Editing an antibody against a DUF736 protein

The starting design is an antibody Fv, a paired VH and VL, for which modelling finds no reliable way of sitting on its target, a bacterial DUF736 domain-containing protein. All structures and outcomes here come from computation, not experiment. Residues are numbered sequentially along each chain, not by an antibody numbering scheme.

Target: MPVIGTFSAVNNGYAGIFHTLSTNAPIRFLANDRKETESAPDFRIVHGNTEIGAAWRKTRKGSEQTYLRVRIDDPSWPQPIWAILLEATEDDVVRLIWRRDKPEGA

Starting design: VH: EVQLVESGGGLVQPGGSLRLSCAASGFTLSKRFMTWVRQAPGKGLEWVSYISGRESYTYYADSVKGRFTISRDNSKNTLYLQMNSLRAEDTAVYYCARLNFGVDEDNIEVWGQGTLVTVSS VL: DIQMTQSPSSLSASVGDRVTITCQASQDINGVLNWYQQKPGKAPKLLIYDADNLDTGVPSRFSGSGSGTDFTFTISSLQPEDIATYYCQQFFVVPSTFGQGTKVEIK

Predicted structure:
């Protein structure tokens, strides 16, 4: 599963580099202080001053460890990218991990 | 006090090698994105390479890709740039710098004083 | 890569003059533009980040403005210690790129 982003924790989220073969840019995860519903994202994801996605905190089944389910989209892309951000690590490195979704019926 | 101190520059023949070092103090190197930026004499600034906090990702400018390797030693809190197959166009002052990523900050705030590399026959 | 073009390449002005430097990006950089000062023989120093925010400890005579592709850096009243070369930098995408620099001298 490819690592497509590398981040550090900052005061209100995460900041670092989104890096795929075709895209290399600073992005950040900003805490969403104004959650109105339980389905609202826990983080907004920005590139420069433009919101490009959102993230939802999830807990691993049977554990207190958490991760983020991440959605990033760009108008030039055919569809959004879904990924996982591993929050709790032994070292302060926060990795964004992507894998291609399985096709239905494959 | 946050400081970056470069060393290892000098005169080298074309085709030679040098290893630059950057000693960091006042912060933990392994937790920060670090970069090398160079400046040829009388010219502007060029971003050479960066490394993520735990060496999980590296980037190189096309002009140095395959010849230069960025790395770090956590036990010494020191960043390195291994430069192989040096060319005349690699002649520059090399700056070690810390990338600053934050809420409104995508910049380079902490710079070393630089070390000169001269590639000449 | 995003190309950054500064204008002018050099200028001379008197102490107390207003100095203006422009920087143009080859595409929209969403305001992710920094300004650095480099004095002779020294490393660059960050002055302004994200187009218009003064870095801590930077004198208020320095300012920045602009959006999209067009950005301006201003010294409201030039001082002798402002003799330096000034660079803009985009960090909207990697690789980050710098303008070619503007050398500022005192008449």
């Amino acid at each position: 599963m490819p690592v497509i982003g590398t981040f550090s924790a900052v005061n209100n989220g995460y900041a670092g580099i989104f890096h795929t073969l075709s895209t290399n840019a600073p992005i950040r995860f900003l805490a969403n202080d104004r959650k109105e519903t339980e389905s609202a994202p826990d983080f907004r994801i920005v590139h420069g001053n433009t919101e490009i996605g959102a993230a939802w905190r999830k807990t691993r089944k049977g554990s207190e460890q958490t991760y983020l389910r991440v959605r990033i989209d760009d108008p030039s892309w055919p569809q959004p990218i879904w990924a996982i951000l591993l929050e709790a690590t032994e070292d302060d490195v926060v990795r964004l991990i992507w894998r291609r979704d399985k096709p239905e019926g494959a | 006090e946050v400081q970056l101190v470069e060393s290892g520059g000098g005169l080298v023949q074309p085709g030679g090698s040098l290893r630059l070092s950057c000693a960091a103090s006042g912060f933990t190197l392994s937790k920060r994105f670090m970069t090398w930026v160079r400046q040829a004499p009388g010219k502007g600034l060029e971003w050479v390479s960066y490394i993520s906090g735990r060496e999980s990702y590296t980037y190189y400018a096309d002009s140095v890709k395959g010849r230069f390797t960025i790395s770090r030693d956590n036990s010494k809190n020191t960043l390195y740039l291994q430069m192989n197959s040096l060319r005349a166009e690699d002649t520059a002052v090399y700056y070690c710098a810390r990338l600053n990523f934050g809420v409104d900050e995508d910049n380079i705030e902490v710079w070393g004083q630089g070390t000169l590399v001269t590639v000449s026959s | 890569d995003i190309q950054m073009t500064q204008s002018p390449s050099s200028l001379s002005a008197s102490v107390g003059d207003r100095v203006t430097i422009t920087c143009q990006a080859s595409q929209d950089i969403n305001g992710v533009l920094n300004w650095y000062q480099q004095k002779p023989g020294k490393a660059p120093k960050l002055l302004i980040y994200d187009a218009d925010n003064l870095d801590t400890g930077v004198p208020s005579r320095f300012s920045g403005s602009g959006s999209g592709t067009d950005f301006t850096f201003t010294i409201s009243s030039l001082q002798p210690e402002d003799i330096a070369t000034y660079y803009c930098q985009q960090f909207f995408v990697v690789p980050s790129t710098f303008g070619q620099g503007t050398k500022v001298e005192i008449k």

Round 1 makes VH R54G/D104N, in CDR-H2 and CDR-H3, and VL F92Y, in CDR-L3. Without a pose, the old residues have no assignable contacts. The variant has far higher predicted affinity and becomes the working design. VL Y92 lies against target H47 and G48, and its backbone hydrogen-bonds to H47. VH G54 grazes target D91, V93 and R95, while VH N104 grazes target R28 and N49. Removing an arginine near target R95 may relieve crowding or repulsion, but no edit can be credited alone.

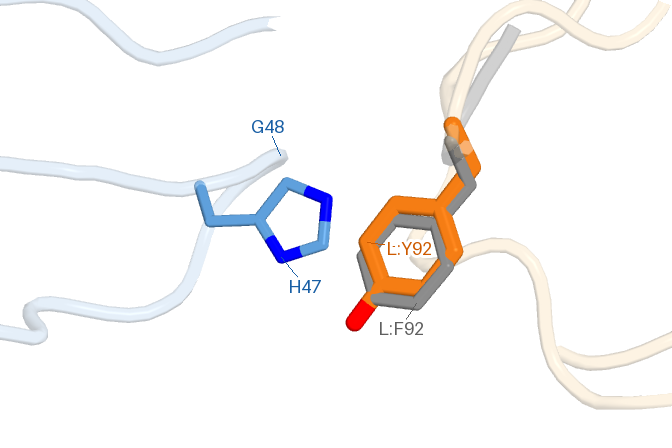
VL F92Y with target H47 and G48; close-ups show old side chains in gray, new ones in orange and target residues in blue. Only one of the repeated predictions is pictured each time, with dashes for its possible hydrogen bonds; the text goes by what most predictions agree on, which may be fewer bonds.

Round 2 makes VH Y57F/D106T. Y57, in CDR-H2, rests on target H19 and hydrogen-bonds to N24; D106, in CDR-H3, touches target P26 and forms a salt bridge with R28. When these edits are introduced, predicted binding improves, and both are kept. F57 now lies against target V3 and H19, and T106 still touches P26. VH Y50, E55 and V103 gain packing on target N24, R95 and N11, respectively. The closer fit may outweigh the lost polar bonds.

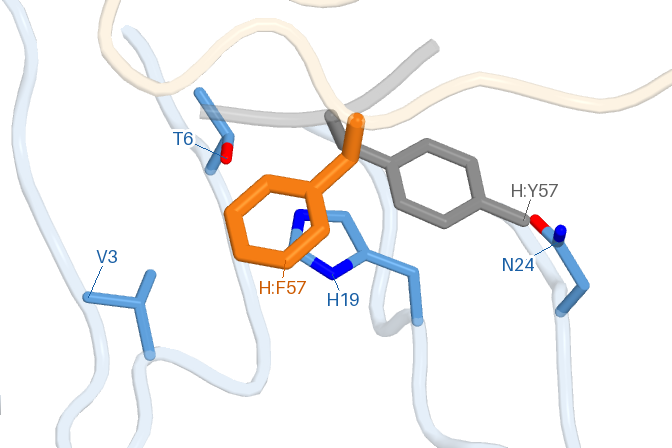
VH Y57F with target V3, T6, H19 and N24.

Round 3 makes VH G54R/V103P and VL Y92N/V94T. VH G54 skims target V93 and R95, and VH V103 touches N11 and bonds through its backbone to R28. VL Y92 covers target H47 and G48, while VL V94 packs and pairs backbones with N24. Relative to the working design, predicted binding deteriorates sharply. No dependable pose remains. The returning arginine and the more polar CDR-L3 are both plausible causes.

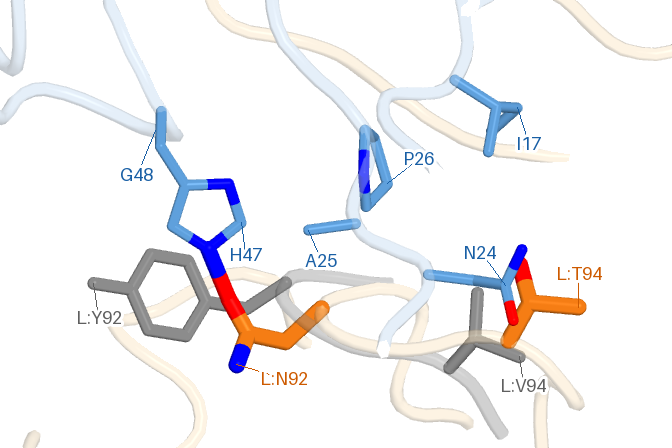
VL Y92N/V94T with target I17, N24, A25, P26, H47 and G48.

Round 4 makes VH S30R/Y50W and VL N30S/V94A. VH S30, in CDR-H1, brushes target V93, and VH Y50, in CDR-H2, contacts I17 and hydrogen-bonds to N24. VL N30, in CDR-L1, touches target G48 and bonds to N49 and T50; VL V94 meets N24. The variant's predicted affinity is far lower. VH R30 reaches target D91 and VL A94 keeps its contacts, but VH W50 loses the bond to N24 and VL S30 the bond to T50. Those losses may matter more than the added reach.

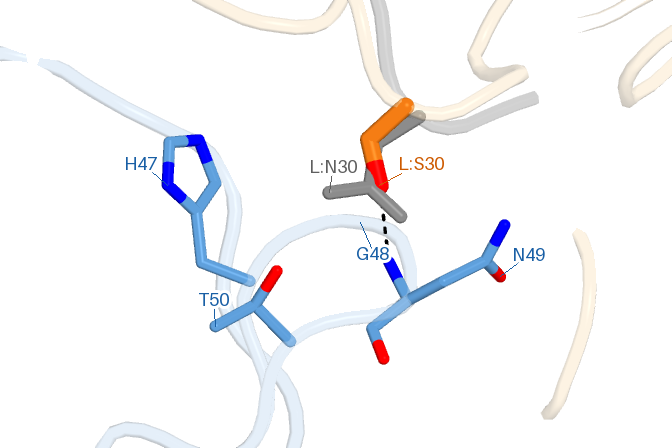
VL N30S with target H47, G48, N49 and T50.

Round 5 makes VH F33D and VL V32L. F33, in CDR-H1, lies on the target's strand residues T6 and I17; V32, in CDR-L1, only grazes target G48. With these edits, predicted binding declines. L32 packs against G48, but D33 hardly reaches T6 or I17, and VH Y50 shifts from target N24 to H19. A short, charged side chain is probably a poor cover for this largely nonpolar patch.

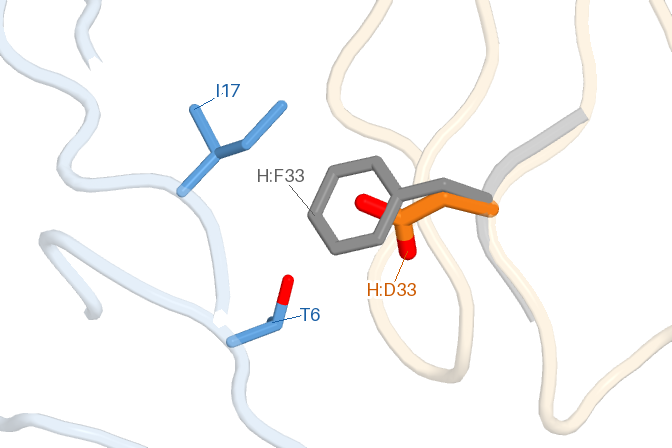
VH F33D with target T6 and I17.

Round 6 makes VH Y50W/F101A and VL F91Y. Y50 engages target I17 and N24, F101 in CDR-H3 spreads over target A15, G16, I17 and P26, and F91 in CDR-L3 also rests on P26. Against the working design, modelled binding deteriorates greatly, and no reliable pose emerges. Alanine cannot fill the space of a phenyl ring, a likely cost, though W50 has also appeared in an earlier setback.

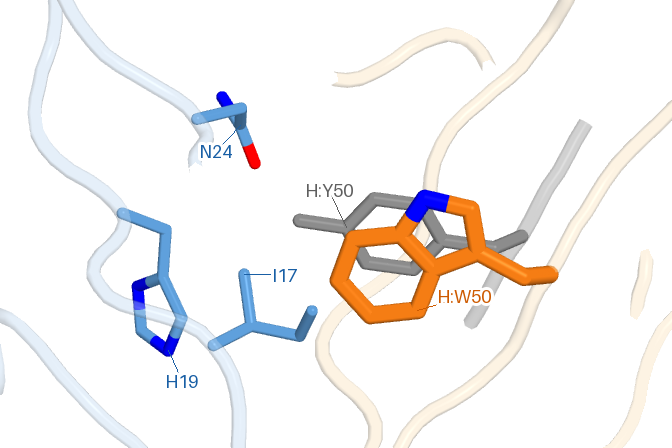
VH Y50W with target I17, H19 and N24.

Round 7 makes VH G54P/E105R. G54 lightly touches target V93 and R95, and E105, in CDR-H3, lightly touches R28. The variant has much lower predicted affinity. P54 packs on V93 and R105 stays at the edge of R28, while VH Y50 lets go of target N24. Proline may distort CDR-H2, and the charge reversal may repel R28.

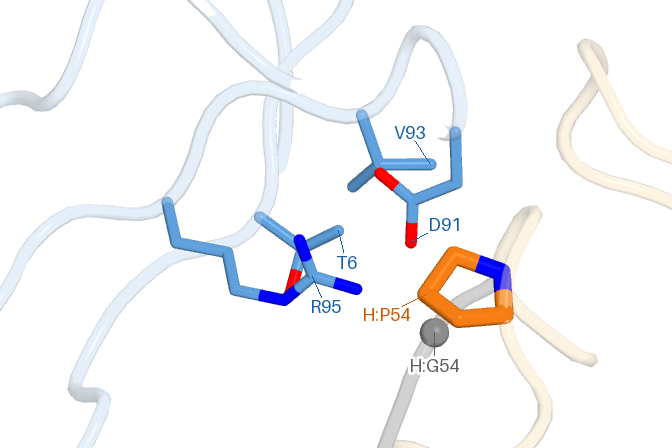
VH G54P with target T6, D91, V93 and R95.

Round 8 makes VH F33W and VL Y92N. F33 sits on target T6 and I17, and Y92 on target H47 and G48. When the pair is introduced, predicted binding declines steeply. W33 keeps both contacts. N92 adds a hydrogen bond to H47 but leaves G48, and VL N30 loosens its hold on target N49. The extra bond may not repay the lost packing, or tryptophan may be too bulky.

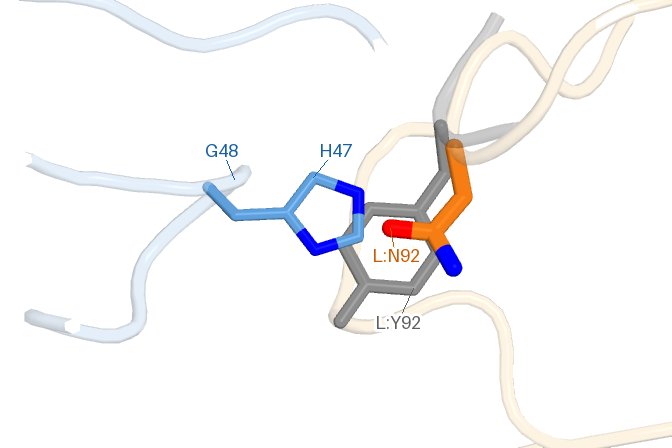
VL Y92N with target H47 and G48.

Round 9 makes VH Y59R, in CDR-H2, and VL D50E, in CDR-L2. Y59 makes only glancing contact with target N24, while D50 forms a salt bridge with target R28. Relative to the working design, expected binding is far weaker, with no settled pose. Glutamate keeps the charge but is longer, so the bridge may depend on exact reach; the arginine could equally be responsible.

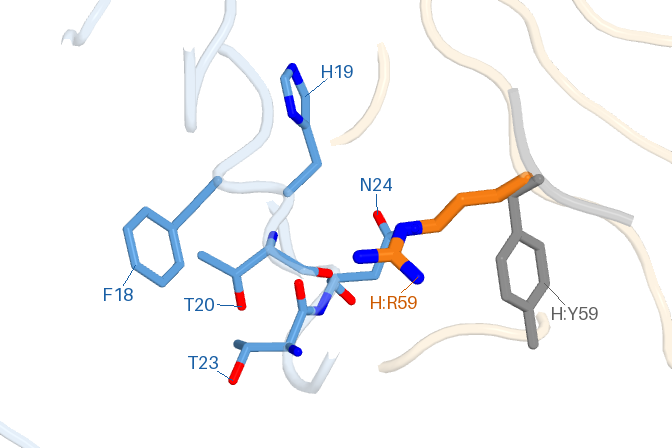
VH Y59R overlaid on the working design's pose, with target F18, H19, T20, T23 and N24.

Round 10 makes VH V103P/I108P and VL Y92I/V93T. VH V103 contacts target N11 and R28, while VH I108, also in CDR-H3, has no lasting target contact. VL Y92 covers target H47 and G48, and VL V93 skims N24, A25, P26 and H47. The variant has higher predicted affinity, and all four edits carry forward. VH P103 pairs backbones with target N11, VH F101 gains a backbone bond to R28, and VH N104 packs on V10. VL I92 holds H47, while VL T93 just brushes P26. The prolines may stiffen CDR-H3 in a useful shape, although P108 remains out of steady contact. Since P103 also appeared in round 3, that setback need not have been its doing.

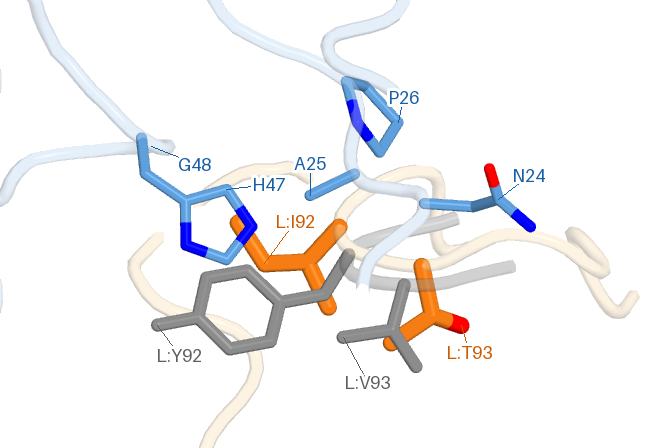
VL Y92I/V93T with target N24, A25, P26, H47 and G48.

Round 11 makes VH F57S/N104L and VL N30K. F57 rests on target V3 and H19, N104 touches V10 and bonds to the backbone of A9, and N30 makes a web of hydrogen bonds with target H47, N49 and T50. With these edits, predicted binding falls steeply and the pose becomes uncertain. Losing a ring and two hydrogen-bonding amides probably weakens several sites at once.

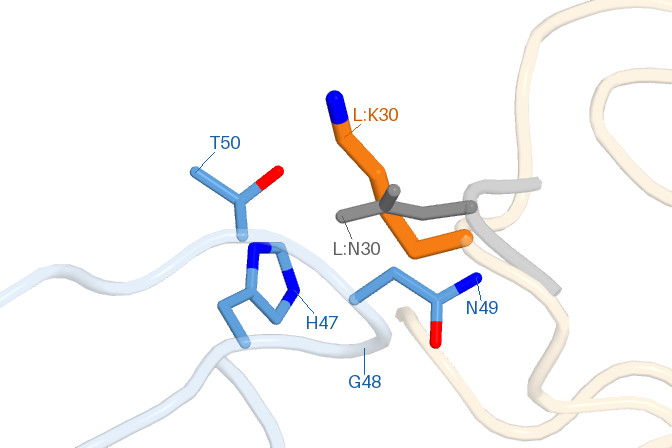
VL N30K overlaid on the working design's pose, with target H47, G48, N49 and T50.

Round 12 makes VH F33S/G102N and VL V94N. F33 covers target T6 and I17, G102 in CDR-H3 passes close to V10, A15 and R28, and V94 leans on target N24. Compared with the working design, modelled binding deteriorates greatly, leaving no trustworthy pose. Serine, like aspartate earlier, probably leaves I17 poorly covered, though either asparagine may contribute.

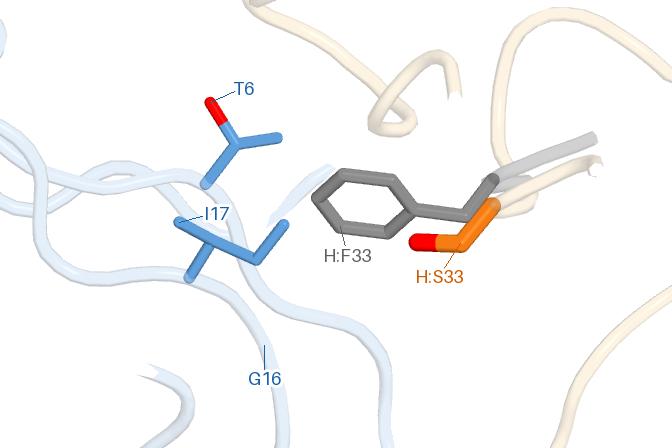
VH F33S overlaid on the working design's pose, with target T6, G16 and I17.

Round 13 makes VH R32L and VL I92Q. R32, in CDR-H1, grazes target S8 and D92; I92 packs on target H47 and bonds to it through its backbone. The variant's predicted affinity is far lower. Q92 retains those contacts and adds a hydrogen bond, while L32 grazes only S8 and VH K31 loses its packing on target D91. The contacts hardly explain so large a drop, but removing positive charge near target D91 and D92 may matter.

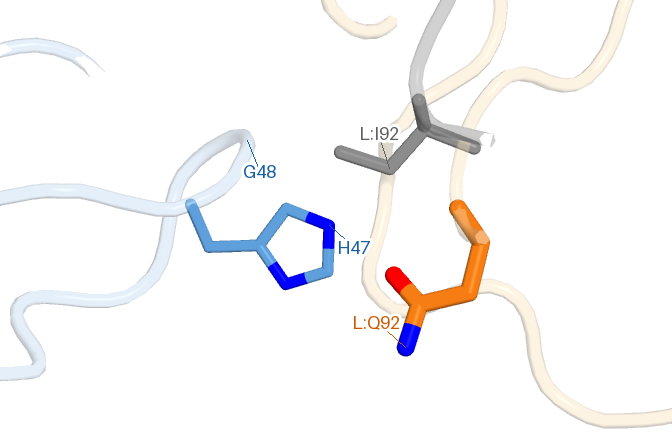
VL I92Q with target H47 and G48.

Round 14 makes VH S52L/F57Y/P103W and VL G31Y. S52, in CDR-H2, touches target T6, F57 touches V3 and H19, and P103 pairs backbones with N11. G31, in CDR-L1, skirts target N49. When these edits are introduced, expected binding declines sharply, and no convincing pose is found. Every edit adds bulk, so crowding is a reasonable guess.

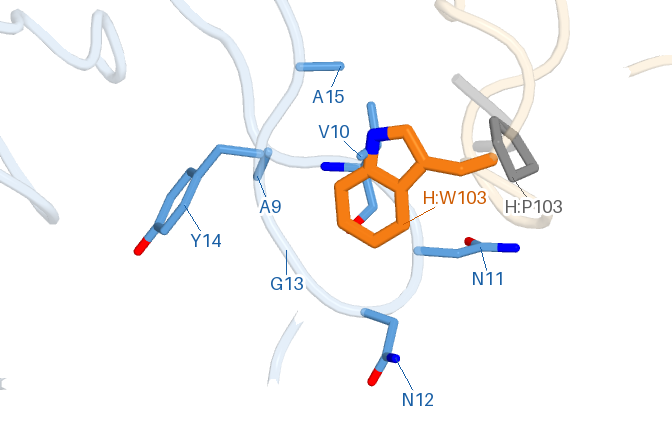
VH P103W overlaid on the working design's pose, with target A9, V10, N11, N12, G13, Y14 and A15.

Round 15 makes VH E55R/G102S and VL T93V. E55, in CDR-H2, forms a salt bridge with target R95, G102 skims V10, A15 and R28, and T93 brushes target P26. Relative to the working design, predicted binding deteriorates markedly. R55 finds no stable contact, probably because it faces a like charge. S102 packs on V10, but VH F101 loses its backbone bond to R28. VL V93 makes only light contacts.

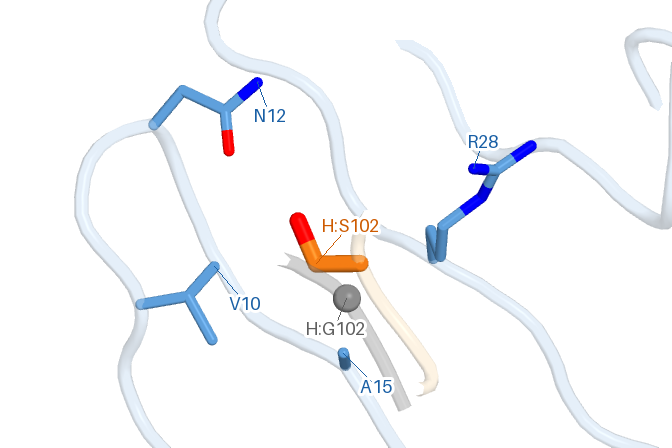
VH G102S with target V10, N12, A15 and R28.

The best design is the one from round 10, carrying VH R54G/Y57F/V103P/D104N/D106T/I108P and VL F92I/V93T. It has a confidently modelled interface and is predicted to bind far better than the start.

Final design: VH: EVQLVESGGGLVQPGGSLRLSCAASGFTLSKRFMTWVRQAPGKGLEWVSYISGGESFTYYADSVKGRFTISRDNSKNTLYLQMNSLRAEDTAVYYCARLNFGPNETNPEVWGQGTLVTVSS VL: DIQMTQSPSSLSASVGDRVTITCQASQDINGVLNWYQQKPGKAPKLLIYDADNLDTGVPSRFSGSGSGTDFTFTISSLQPEDIATYYCQQFITVPSTFGQGTKVEIK

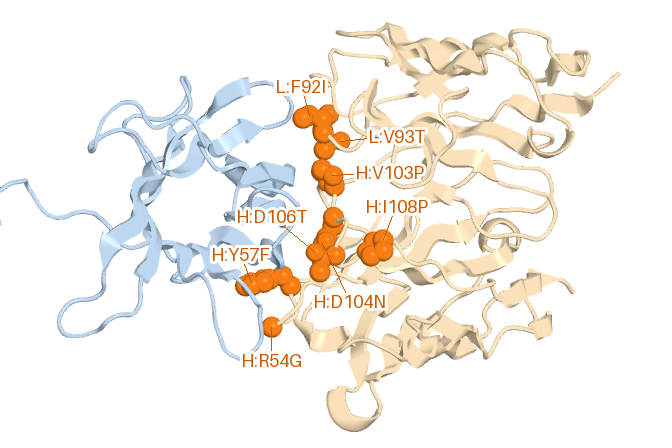
The final complex, with the target pale blue, the binder pale orange and side chains that differ from the start as orange spheres.

Because edits always came in groups, preferences at single positions remain inferences. The predictions favor aromatic cover for the target's strands: VH F33, Y50 and F101 around I17, VH F57 on V3 and H19, and VL F91 on P26. They favor nonpolar VL I92 and V94 against target H47 and N24, and complementary charges, with VH K31 at target D92, VH E55 at R95 and VL D50 at R28. The target's loops appear to want hydrogen bonds, from VL N30 along H47 to T50 and from VH P103, N104 and E105 along A9 to N11.

The predictions also favor keeping VH S52, G54 and G102 small. They disfavor shrinking the phenylalanines, putting tryptophan at VH 33 or 50, placing an amide side chain at VL 92, and bringing arginine up against target R28 or R95.